The target is a lipase secretion chaperone from Klebsiella pneumoniae.

Target sequence: MRTALVGAEATQRLETLDIQRNAWQQRVTGYLNQRDEVLHSNMSDNAKKQAIQQLRQQQISSSQEQLRLRTFETVHDQGGELP

Starting nanobody (VHH), numbered sequentially along the chain: QVQLVESGGGLVQAGGSLRLSCAASGNIFSNSLVGWYRQTPGSQRELVATIDPRNINYAGNTNYVDSVKGRFTISGDNAKNTVYLQMSSLKPEDTAVYYCNLLPFGGNPDDPDDYWGQGTQVTVSS

Structure prediction before any mutation:
């Protein structure tokens, strides 16, 4: 009985962390896919810059998120795996 | 909450070398990229290099911005919970305060905890 209770509490914490991780991962992955579509489009360079800036603003709510996103862009563009 | 402490900065002549260290208070080698960043007064922080410490033996686990490729090397030591930035062929434009930071792919991106330390100053004289 006691072992099952301790396991359930630990499981609930892990599920909460998984939900938060998945939501951020989905936003980053969606952003990078949309960014790739813009970069490969026939838009002018200036229009691409403006479209990507708008995409970032839709996803970014803090300066820490902005820096993380720019870092993930660099890893993605160089063919690296995201964690 | 993991805390990061940067060290190893200093004054060096152009062409010289420095090795920066990023020591962590906890295990950083499971769920995050680690990045080195730099900042000059009046500018935004900019990325320098990243390492995925989960795969420190994998050759593709590091990334660099173009301005430092071939001159800087990022590495990790799991046993010491430390990430290093070996800087070589230093130029005056490398002068900045250098910071390390954790970049979890998951987790709460609005975490109020500031993973930024005081940084370590690198000054490259001509």
């Amino acid at each position: 009985m006691r072992t099952a209770l301790v396991g359930a509490e630990a499981t609930q914490r892990l599920e909460t962390l998984d939900i938060q991780r998945n939501a951020w991962q989905q936003r980053v992955t969606g952003y990078l896919n949309q960014r790739d579509e813009v970069l490969h489009s026939n838009m002018s360079d200036n229009a691409k810059k403006q479209a990507i800036q708008q995409l970032r603003q839709q996803q970014i709510s803090s300066s820490q998120e902005q820096l993380r996103l720019r870092t993930f862009e660099t890893v993605h563009d160089q063919g690296g795996e995201l964690p | 909450q993991v805390q990061l402490v940067e060290s190893g900065g200093g004054l060096v002549q152009a062409g010289g070398s420095l090795r920066l260290s990023c020591a962590a208070s906890g295990n950083i080698f499971s769920n995050s990229l680690v990045g080195w960043y730099r900042q000059t007064p009046g500018s935004q922080r900019e990325l320098v290099a990243t390492i995925d410490p989960r795969n420190i033996n994998y050759a593709g686990n590091t990334n660099y911005v173009d301005s430092v490729k071939g001159r800087f090397t990022i590495s990790g030591d799991n046993a010491k919970n430390t990430v290093y930035l070996q800087m070589s062929s230093l130029k005056p434009e490398d002068t900045a305060v250098y910071y390390c930071n954790l970049l979890p792919f998951g987790g709460n991106p609005d975490d109020p905890d500031d993973y930024w330390g005081q940084g370590t100053q690198v000054t490259v004289s001509s």

All structures and binding effects described here come from a prediction model, and none has been measured at the bench.

## Trial 1: Y115I

What does Y115I, late in the binder's CDR3, do to the starting design? Predicted affinity is about the same. Neither tyrosine nor isoleucine keeps steady contact with the target, and a new salt bridge from binder Asp114 to target Arg68 brings no net gain. The starting design remains the template, the best design so far and the base for the next trial.

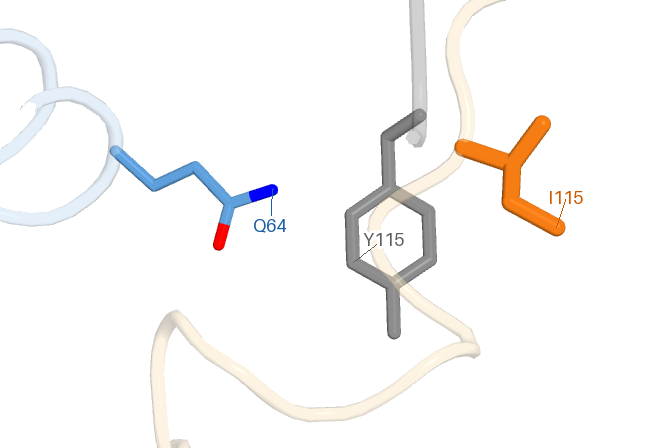
Y115I near target Gln64, with the old side chain in gray, the new one in orange and target residues in blue. Each close-up shows one of several predicted models, with close polar atoms joined by dashes; a bond that most other predictions lack is treated as absent in the text.

## Trial 2: L33S and L103V

What happens when two leucines shrink, through L33S in CDR1 and L103V in CDR3? The pair is predicted to weaken binding. In the template, Leu33 rests against target Phe72 and Pro83, and Leu103 against target Thr71 and Phe72. The variant cannot be placed reliably, so its contacts are unknown and neither swap can be singled out. The template stays.

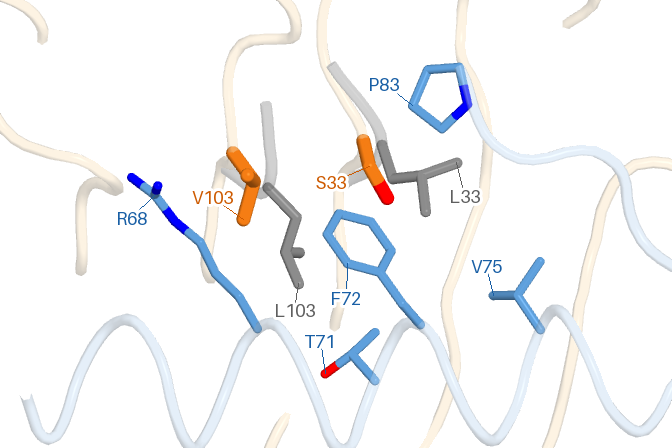
L33S and L103V laid onto the template's pose, with target Arg68, Thr71, Phe72, Val75 and Pro83.

## Trial 3: S32K and N108P

How do S32K in CDR1 and N108P in CDR3 fare? The modelled interface improves, and both enter the template. Lys32 grazes target Pro83, where serine had no steady contact. Asn108 only brushed target Arg68, whereas Pro108 hydrogen-bonds to it through the backbone and leans on target Arg21.

Nearby, binder Gly107 gains backbone hydrogen bonds to target Trp24 and Arg68, and binder Asp111 a salt bridge to target Arg21. Proline may stiffen the loop in a useful shape, though the swaps are not tested separately.

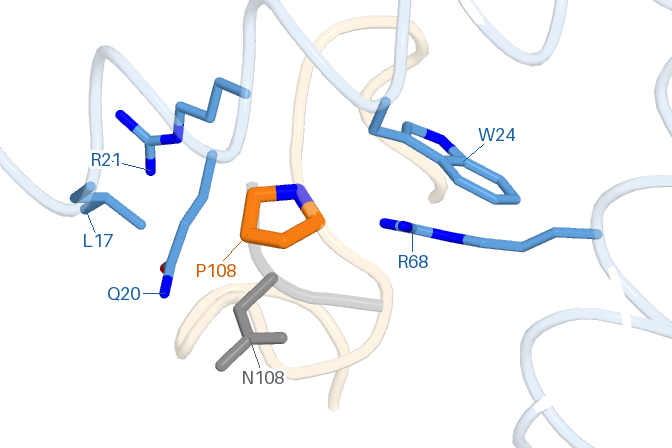
N108P among target Leu17, Gln20, Arg21, Trp24 and Arg68.

## Trial 4: D52H, Y58R and F105N

What comes of D52H and Y58R in CDR2, plus F105N in CDR3? Predicted affinity is higher, and all three carry forward. Asp52 barely reached target Glu81, and Tyr58 had no steady partner. Now His52 hydrogen-bonds to that glutamate's backbone while Arg58 pairs with its charge. Removing an acid and adding a base plausibly suits this acidic spot.

Meanwhile, Asn105 only skims target Gln25 and Pro83, giving up phenylalanine's backbone bond to target Trp24 and its broad packing, which included target Val28, Phe72 and Leu82. Whether that swap helps or is merely outweighed is unresolved.

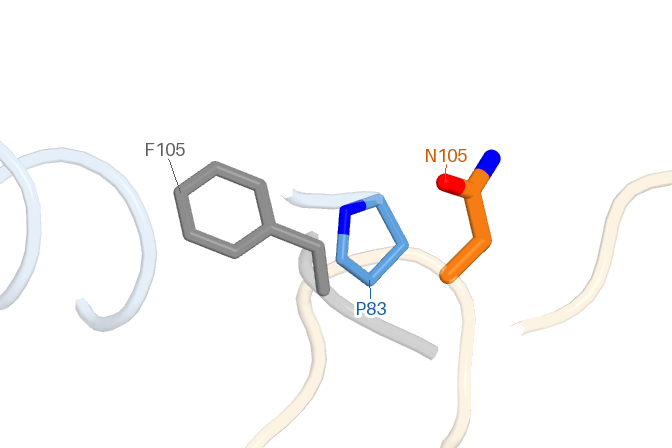
F105N beside target Pro83, with the old binder laid onto the new pose.

## Trial 5: G107V

What does G107V do in the middle of CDR3? The predicted effect is strongly negative, so glycine stays. Its backbone hydrogen-bonds to target Trp24 and Arg68, while the valine variant has no trustworthy pose. A branched side chain may crowd this close approach or resist a backbone turn that glycine makes easily.

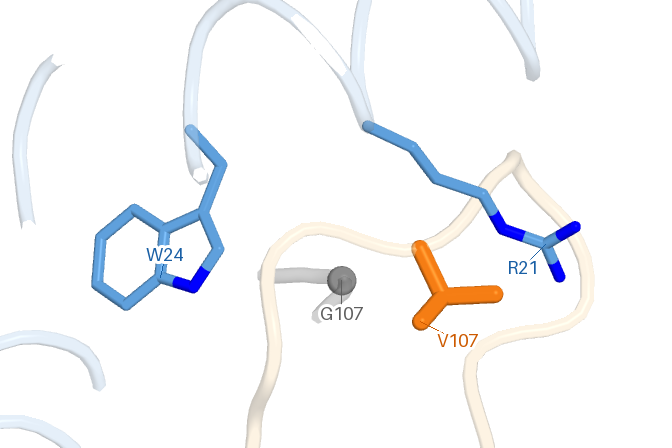
G107V laid onto the template's pose, near target Arg21 and Trp24.

## Trial 6: G106F and P112L

How does CDR3 respond to G106F with P112L? The modelled interface deteriorates sharply, and both are dropped. Phe106 settles against target Val28 and Phe72, replacing glycine's backbone bond to target Trp24. Leu112 loses proline's contact with target Leu17.

Binder Gly107 also loses its bond to Trp24, and binder Asp111 and Asp113 their salt bridges to target Arg21. The added hydrophobic contact apparently cannot pay for a disturbed loop.

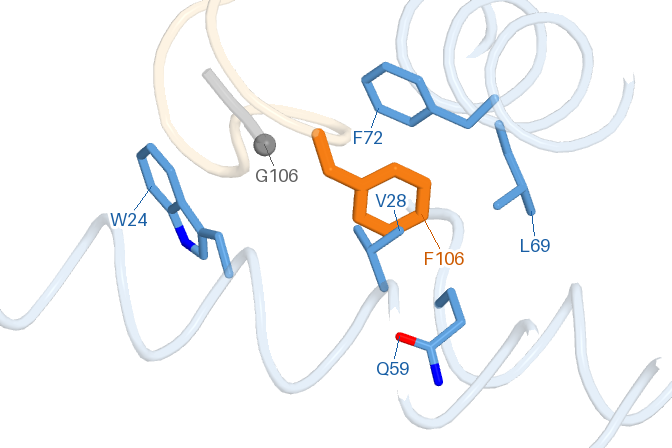
G106F with target Trp24, Val28, Gln59, Leu69 and Phe72, the old binder laid onto the new pose.

## Trial 7: P104N

What if P104N puts an amide in place of a CDR3 proline? Predicted affinity is lower, and the template keeps Pro104. The proline lightly touches target Arg68 and Pro83, and asparagine meets target Arg21 and Arg68 just as lightly. These contacts explain little, so the ring may matter mainly for loop shape.

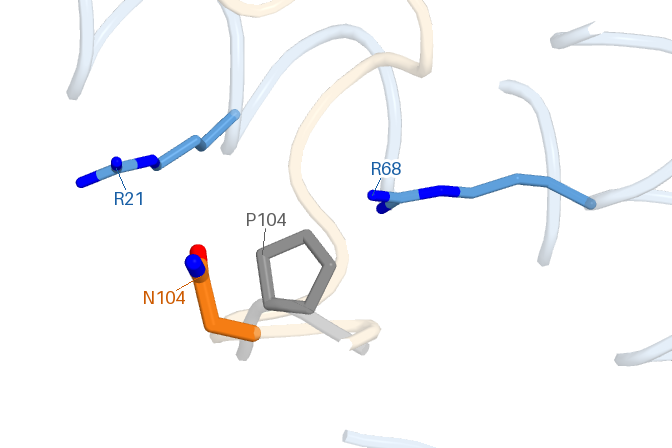
P104N near target Arg21 and Arg68.

## Trial 8: G106D, D111E and D114L

Where does rearranging CDR3's acids with G106D, D111E and D114L lead? The variant is inferior by the score and is set aside. Asp106 merely grazes target Arg21 and Gln25, without glycine's bond to target Trp24. Glu111 and Leu114 lose the aspartates' salt bridges to target Arg21 and Arg68, respectively, and binder Asp113 also parts from Arg21. Net charge is unchanged, which suggests that the placement of the acids matters.

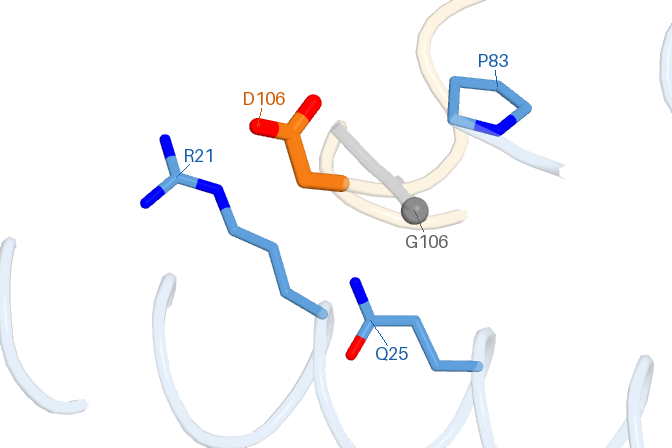
G106D beside target Arg21, Gln25 and Pro83.

## Trial 9: L103V

What does the CDR3 swap L103V do on its own? It is predicted to strengthen binding and joins the template. Valine sits against target Arg68 and Phe72 just as leucine did, so its partners do not explain the gain. Its shorter, beta-branched side chain may fit more comfortably. This casts suspicion on L33S in trial 2, although the template has changed since then.

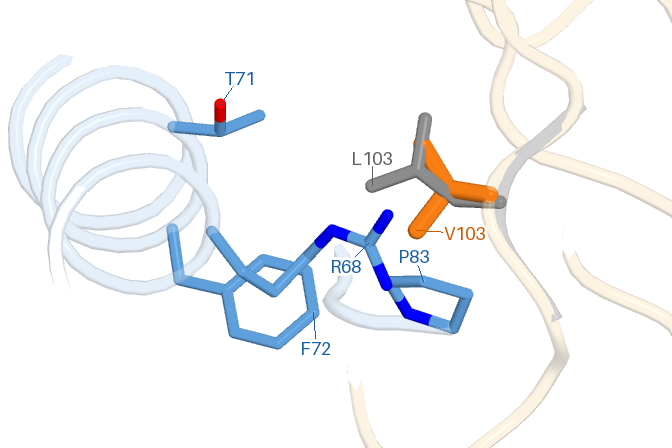
L103V among target Arg68, Thr71, Phe72 and Pro83.

## Trial 10: N31I

Does N31I in CDR1 make a difference? The predicted effect is positive, and Ile31 is kept. Neither the old nor the new residue has steady target contact, but neighbouring Lys32 now packs against target Pro83. The benefit may be indirect, through the way CDR1 sits.

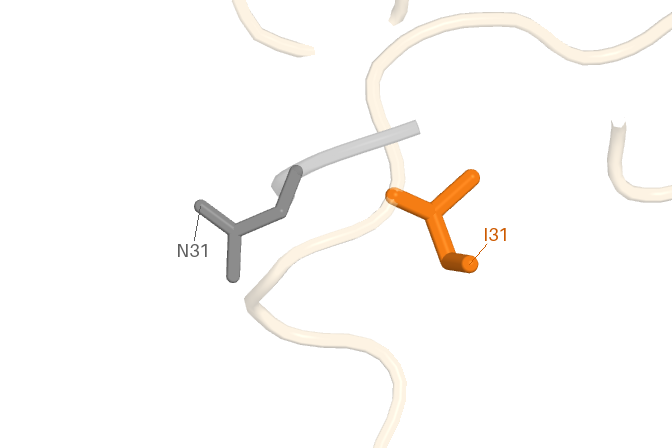
N31I, with no target residue close enough to draw.

## Trial 11: A59Y, G107L and D110N

How about A59Y in CDR2 with G107L and D110N in CDR3? Predicted affinity is far lower, leaving the template unchanged. Tyr59, like alanine, only skims the area around target Gly79, and Asn110 loses aspartate's faint touch on target Gln64. Leu107 lies against target Arg21 but lacks glycine's backbone bond to target Trp24. Given trial 5, losing that glycine is a likely contributor.

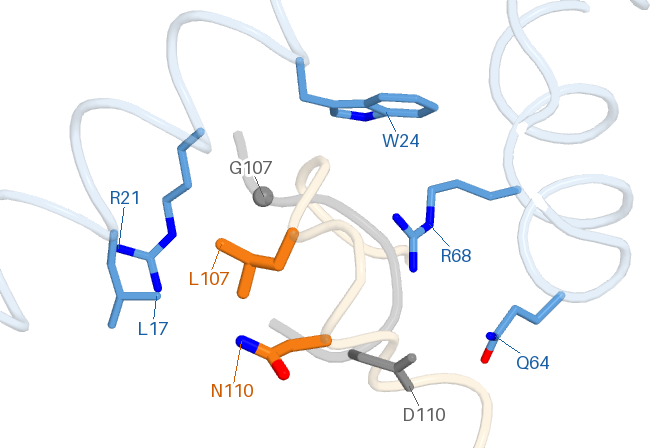
G107L and D110N with target Leu17, Arg21, Trp24, Gln64 and Arg68.

## Trial 12: L33P and G106P

What follows from two new prolines, L33P in CDR1 and G106P in CDR3? They are predicted to weaken binding greatly and are not kept. In the template, Leu33 contacts target Val75 and Pro83, while Gly106 makes backbone hydrogen bonds to target Gln25 and Pro83. No dependable pose emerges for the variant. Proline restricts the backbone and lacks an amide hydrogen, which could upset either site.

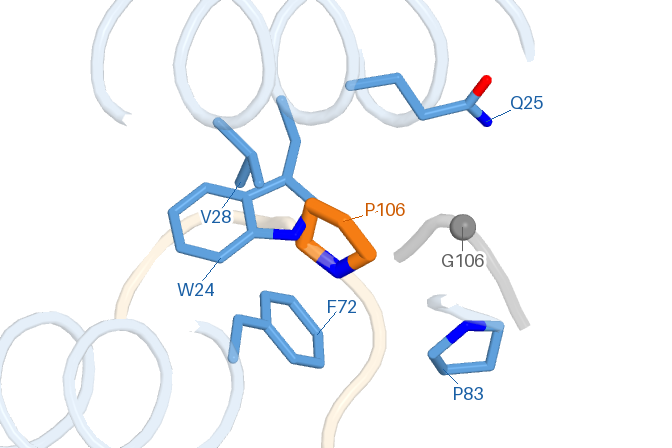
G106P laid onto the template's pose, with target Trp24, Gln25, Val28, Phe72 and Pro83.

## Trial 13: G107L, P108D and P112D

How do G107L, P108D and P112D work together in CDR3? The variant is far inferior by the score and is discarded. Leu107 only brushes target Trp24 and Arg68, without glycine's hydrogen bond. The aspartates find no steady partners, whereas Pro108 lay against target Trp24 and Pro112 against target Leu17. Charged groups are probably poor substitutes for rigid rings on these nonpolar side chains, though the glycine swap could account for much of the drop.

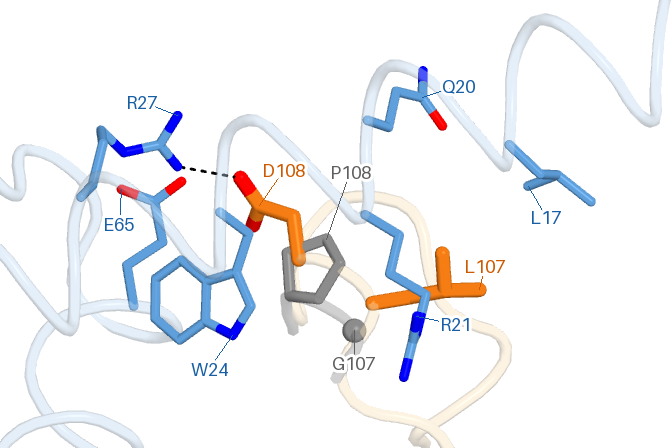
G107L and P108D near target Leu17, Gln20, Arg21, Trp24, Arg27 and Glu65.

## Trial 14: V103E, P108D and D114A

What is the result of V103E, P108D and D114A, all in CDR3? The predicted effect is heavily negative, so the template stands. The swaps remove valine from target Arg68, Phe72 and Pro83, proline from target Trp24, and an acid that pairs with Arg68. The variant's placement is too uncertain to read, but putting charges at packed positions is a plausible cost.

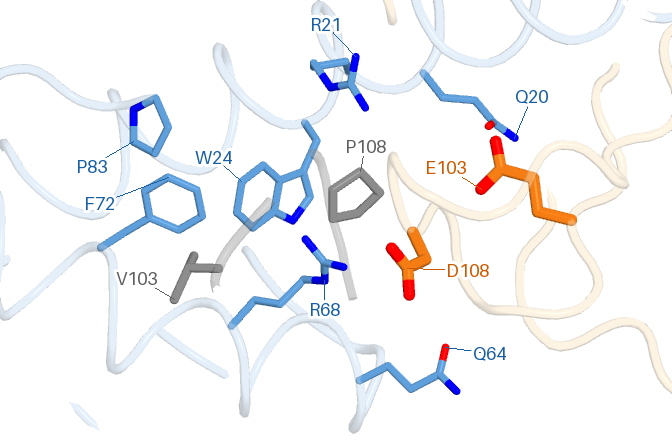
V103E and P108D with target residues including Arg21, Trp24, Arg68, Phe72 and Pro83.

## Trial 15: P109N

How much does the single CDR3 swap P109N change? The modelled interface deteriorates severely, and proline is retained. Pro109 nestles against target Trp24, Gln64 and Glu65, while asparagine holds no steady contact. Binder Asn101 and Val103 also let go of target Arg68. Some contacts appear elsewhere, but the ring seems important both for packing and for positioning the loop.

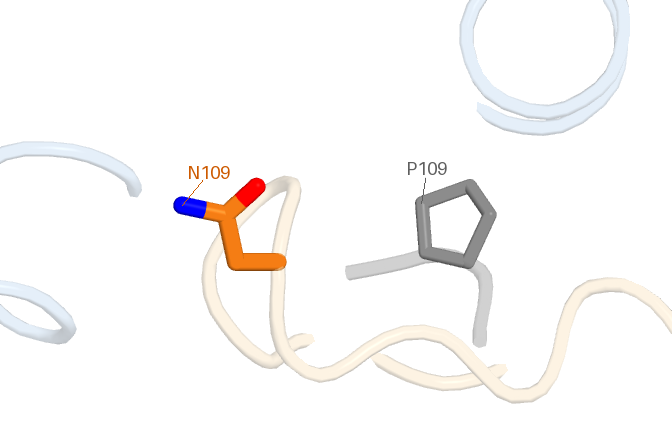
P109N with the old binder laid onto the new pose and no target residue close enough to draw.

## Trial 16: V103L

What if V103L returns this CDR3 position to leucine? Predicted affinity is lower, in agreement with trial 9, so valine stays. Leucine still meets target Arg68 and Phe72 but misses target Pro83. Binder Asn101 loses its hydrogen bond to Arg68, and binder Gly106 trades its bonds to target Gln25 and Pro83 for one to Trp24. The extra bulk may nudge the loop aside.

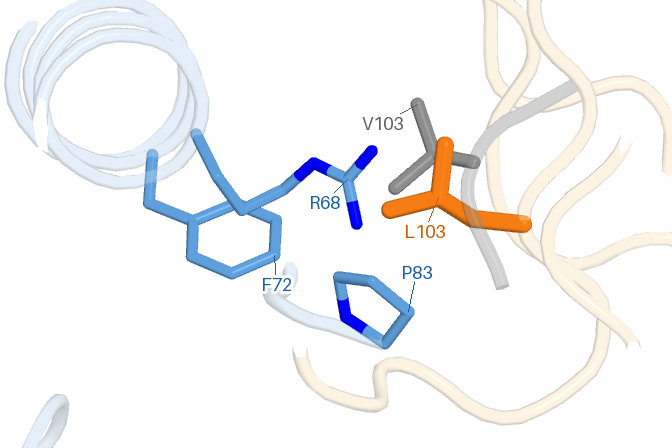
V103L beside target Arg68, Phe72 and Pro83.

## Trial 17: L33Y and N105K

What do larger side chains bring, with L33Y in CDR1 and N105K in CDR3? The pair is predicted to weaken binding substantially, and neither is adopted. Tyr33 keeps leucine's contact with target Pro83 but loses target Val75. Lys105 is as loosely engaged as asparagine, skimming target Arg21, Asn22, Gln25 and Pro83.

Binder Thr50 and Val103 also come away from target Val75 and Phe72, respectively. Tyrosine may be too bulky, or lysine may be repelled by Arg21.

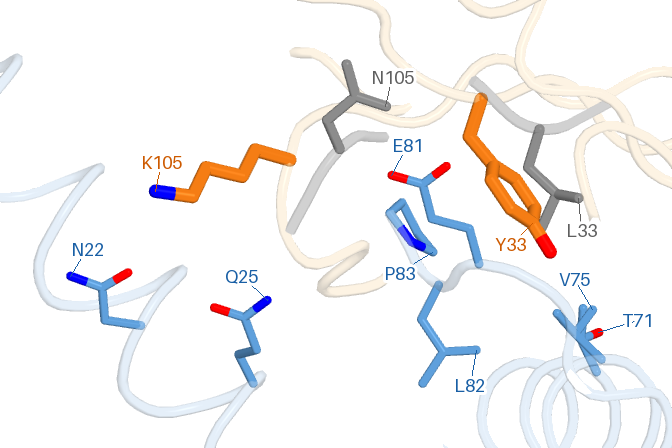
L33Y and N105K with target residues including Asn22, Gln25, Val75 and Pro83.

## What the predictions favor

The best design is the template from trial 10, which carries N31I, S32K, D52H, Y58R, L103V, F105N and N108P. Its predicted affinity is far higher than the starting design's, and its interface is modelled with confidence.

Final sequence: QVQLVESGGGLVQAGGSLRLSCAASGNIFSIKLVGWYRQTPGSQRELVATIHPRNINRAGNTNYVDSVKGRFTISGDNAKNTVYLQMSSLKPEDTAVYYCNLVPNGGPPDDPDDYWGQGTQVTVSS

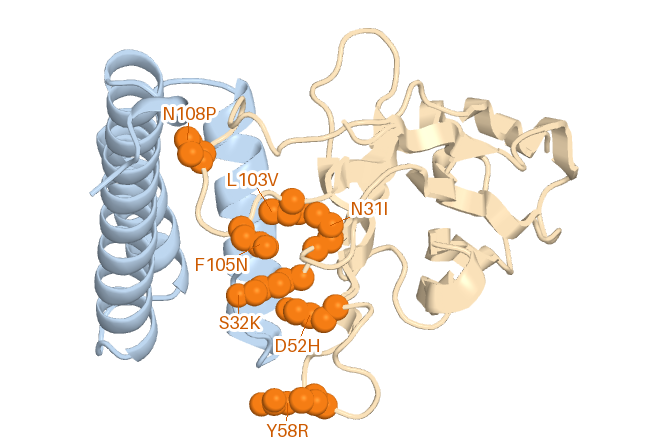
The whole final complex, with the target in pale blue, the binder in pale orange and side chains that differ from the start as orange spheres.

The predictions favor a CDR3 that brings backbone and proline rings close to the target. Binder Gly106 and Gly107 supply backbone hydrogen bonds, Pro108 and Pro109 cover target Trp24, and Pro112 meets target Leu17. Binder Val103 suits the patch at target Arg68, Phe72 and Pro83 better than leucine, with Pro104 beside it.

They also favor matched charges: binder Asp111 and Asp113 facing target Arg21, Asp114 facing target Arg68, and Arg58 facing target Glu81, whose backbone bonds to binder His52. In CDR1, Leu33 and Lys32 pack against target Pro83, and Ile31 appears to help indirectly. The binder's framework, including Tyr37, Leu47, Asn63 and Trp116, lines the target from Leu67 to Gln78, though no trial tests those positions.

The changes to avoid, by these predictions, are replacing the CDR3 glycines or prolines and, less certainly because they come only in combinations, altering Leu33 or the salt-bridging aspartates. A larger side chain that gains packing at the expense of the loop's backbone bonds looks like a poor trade.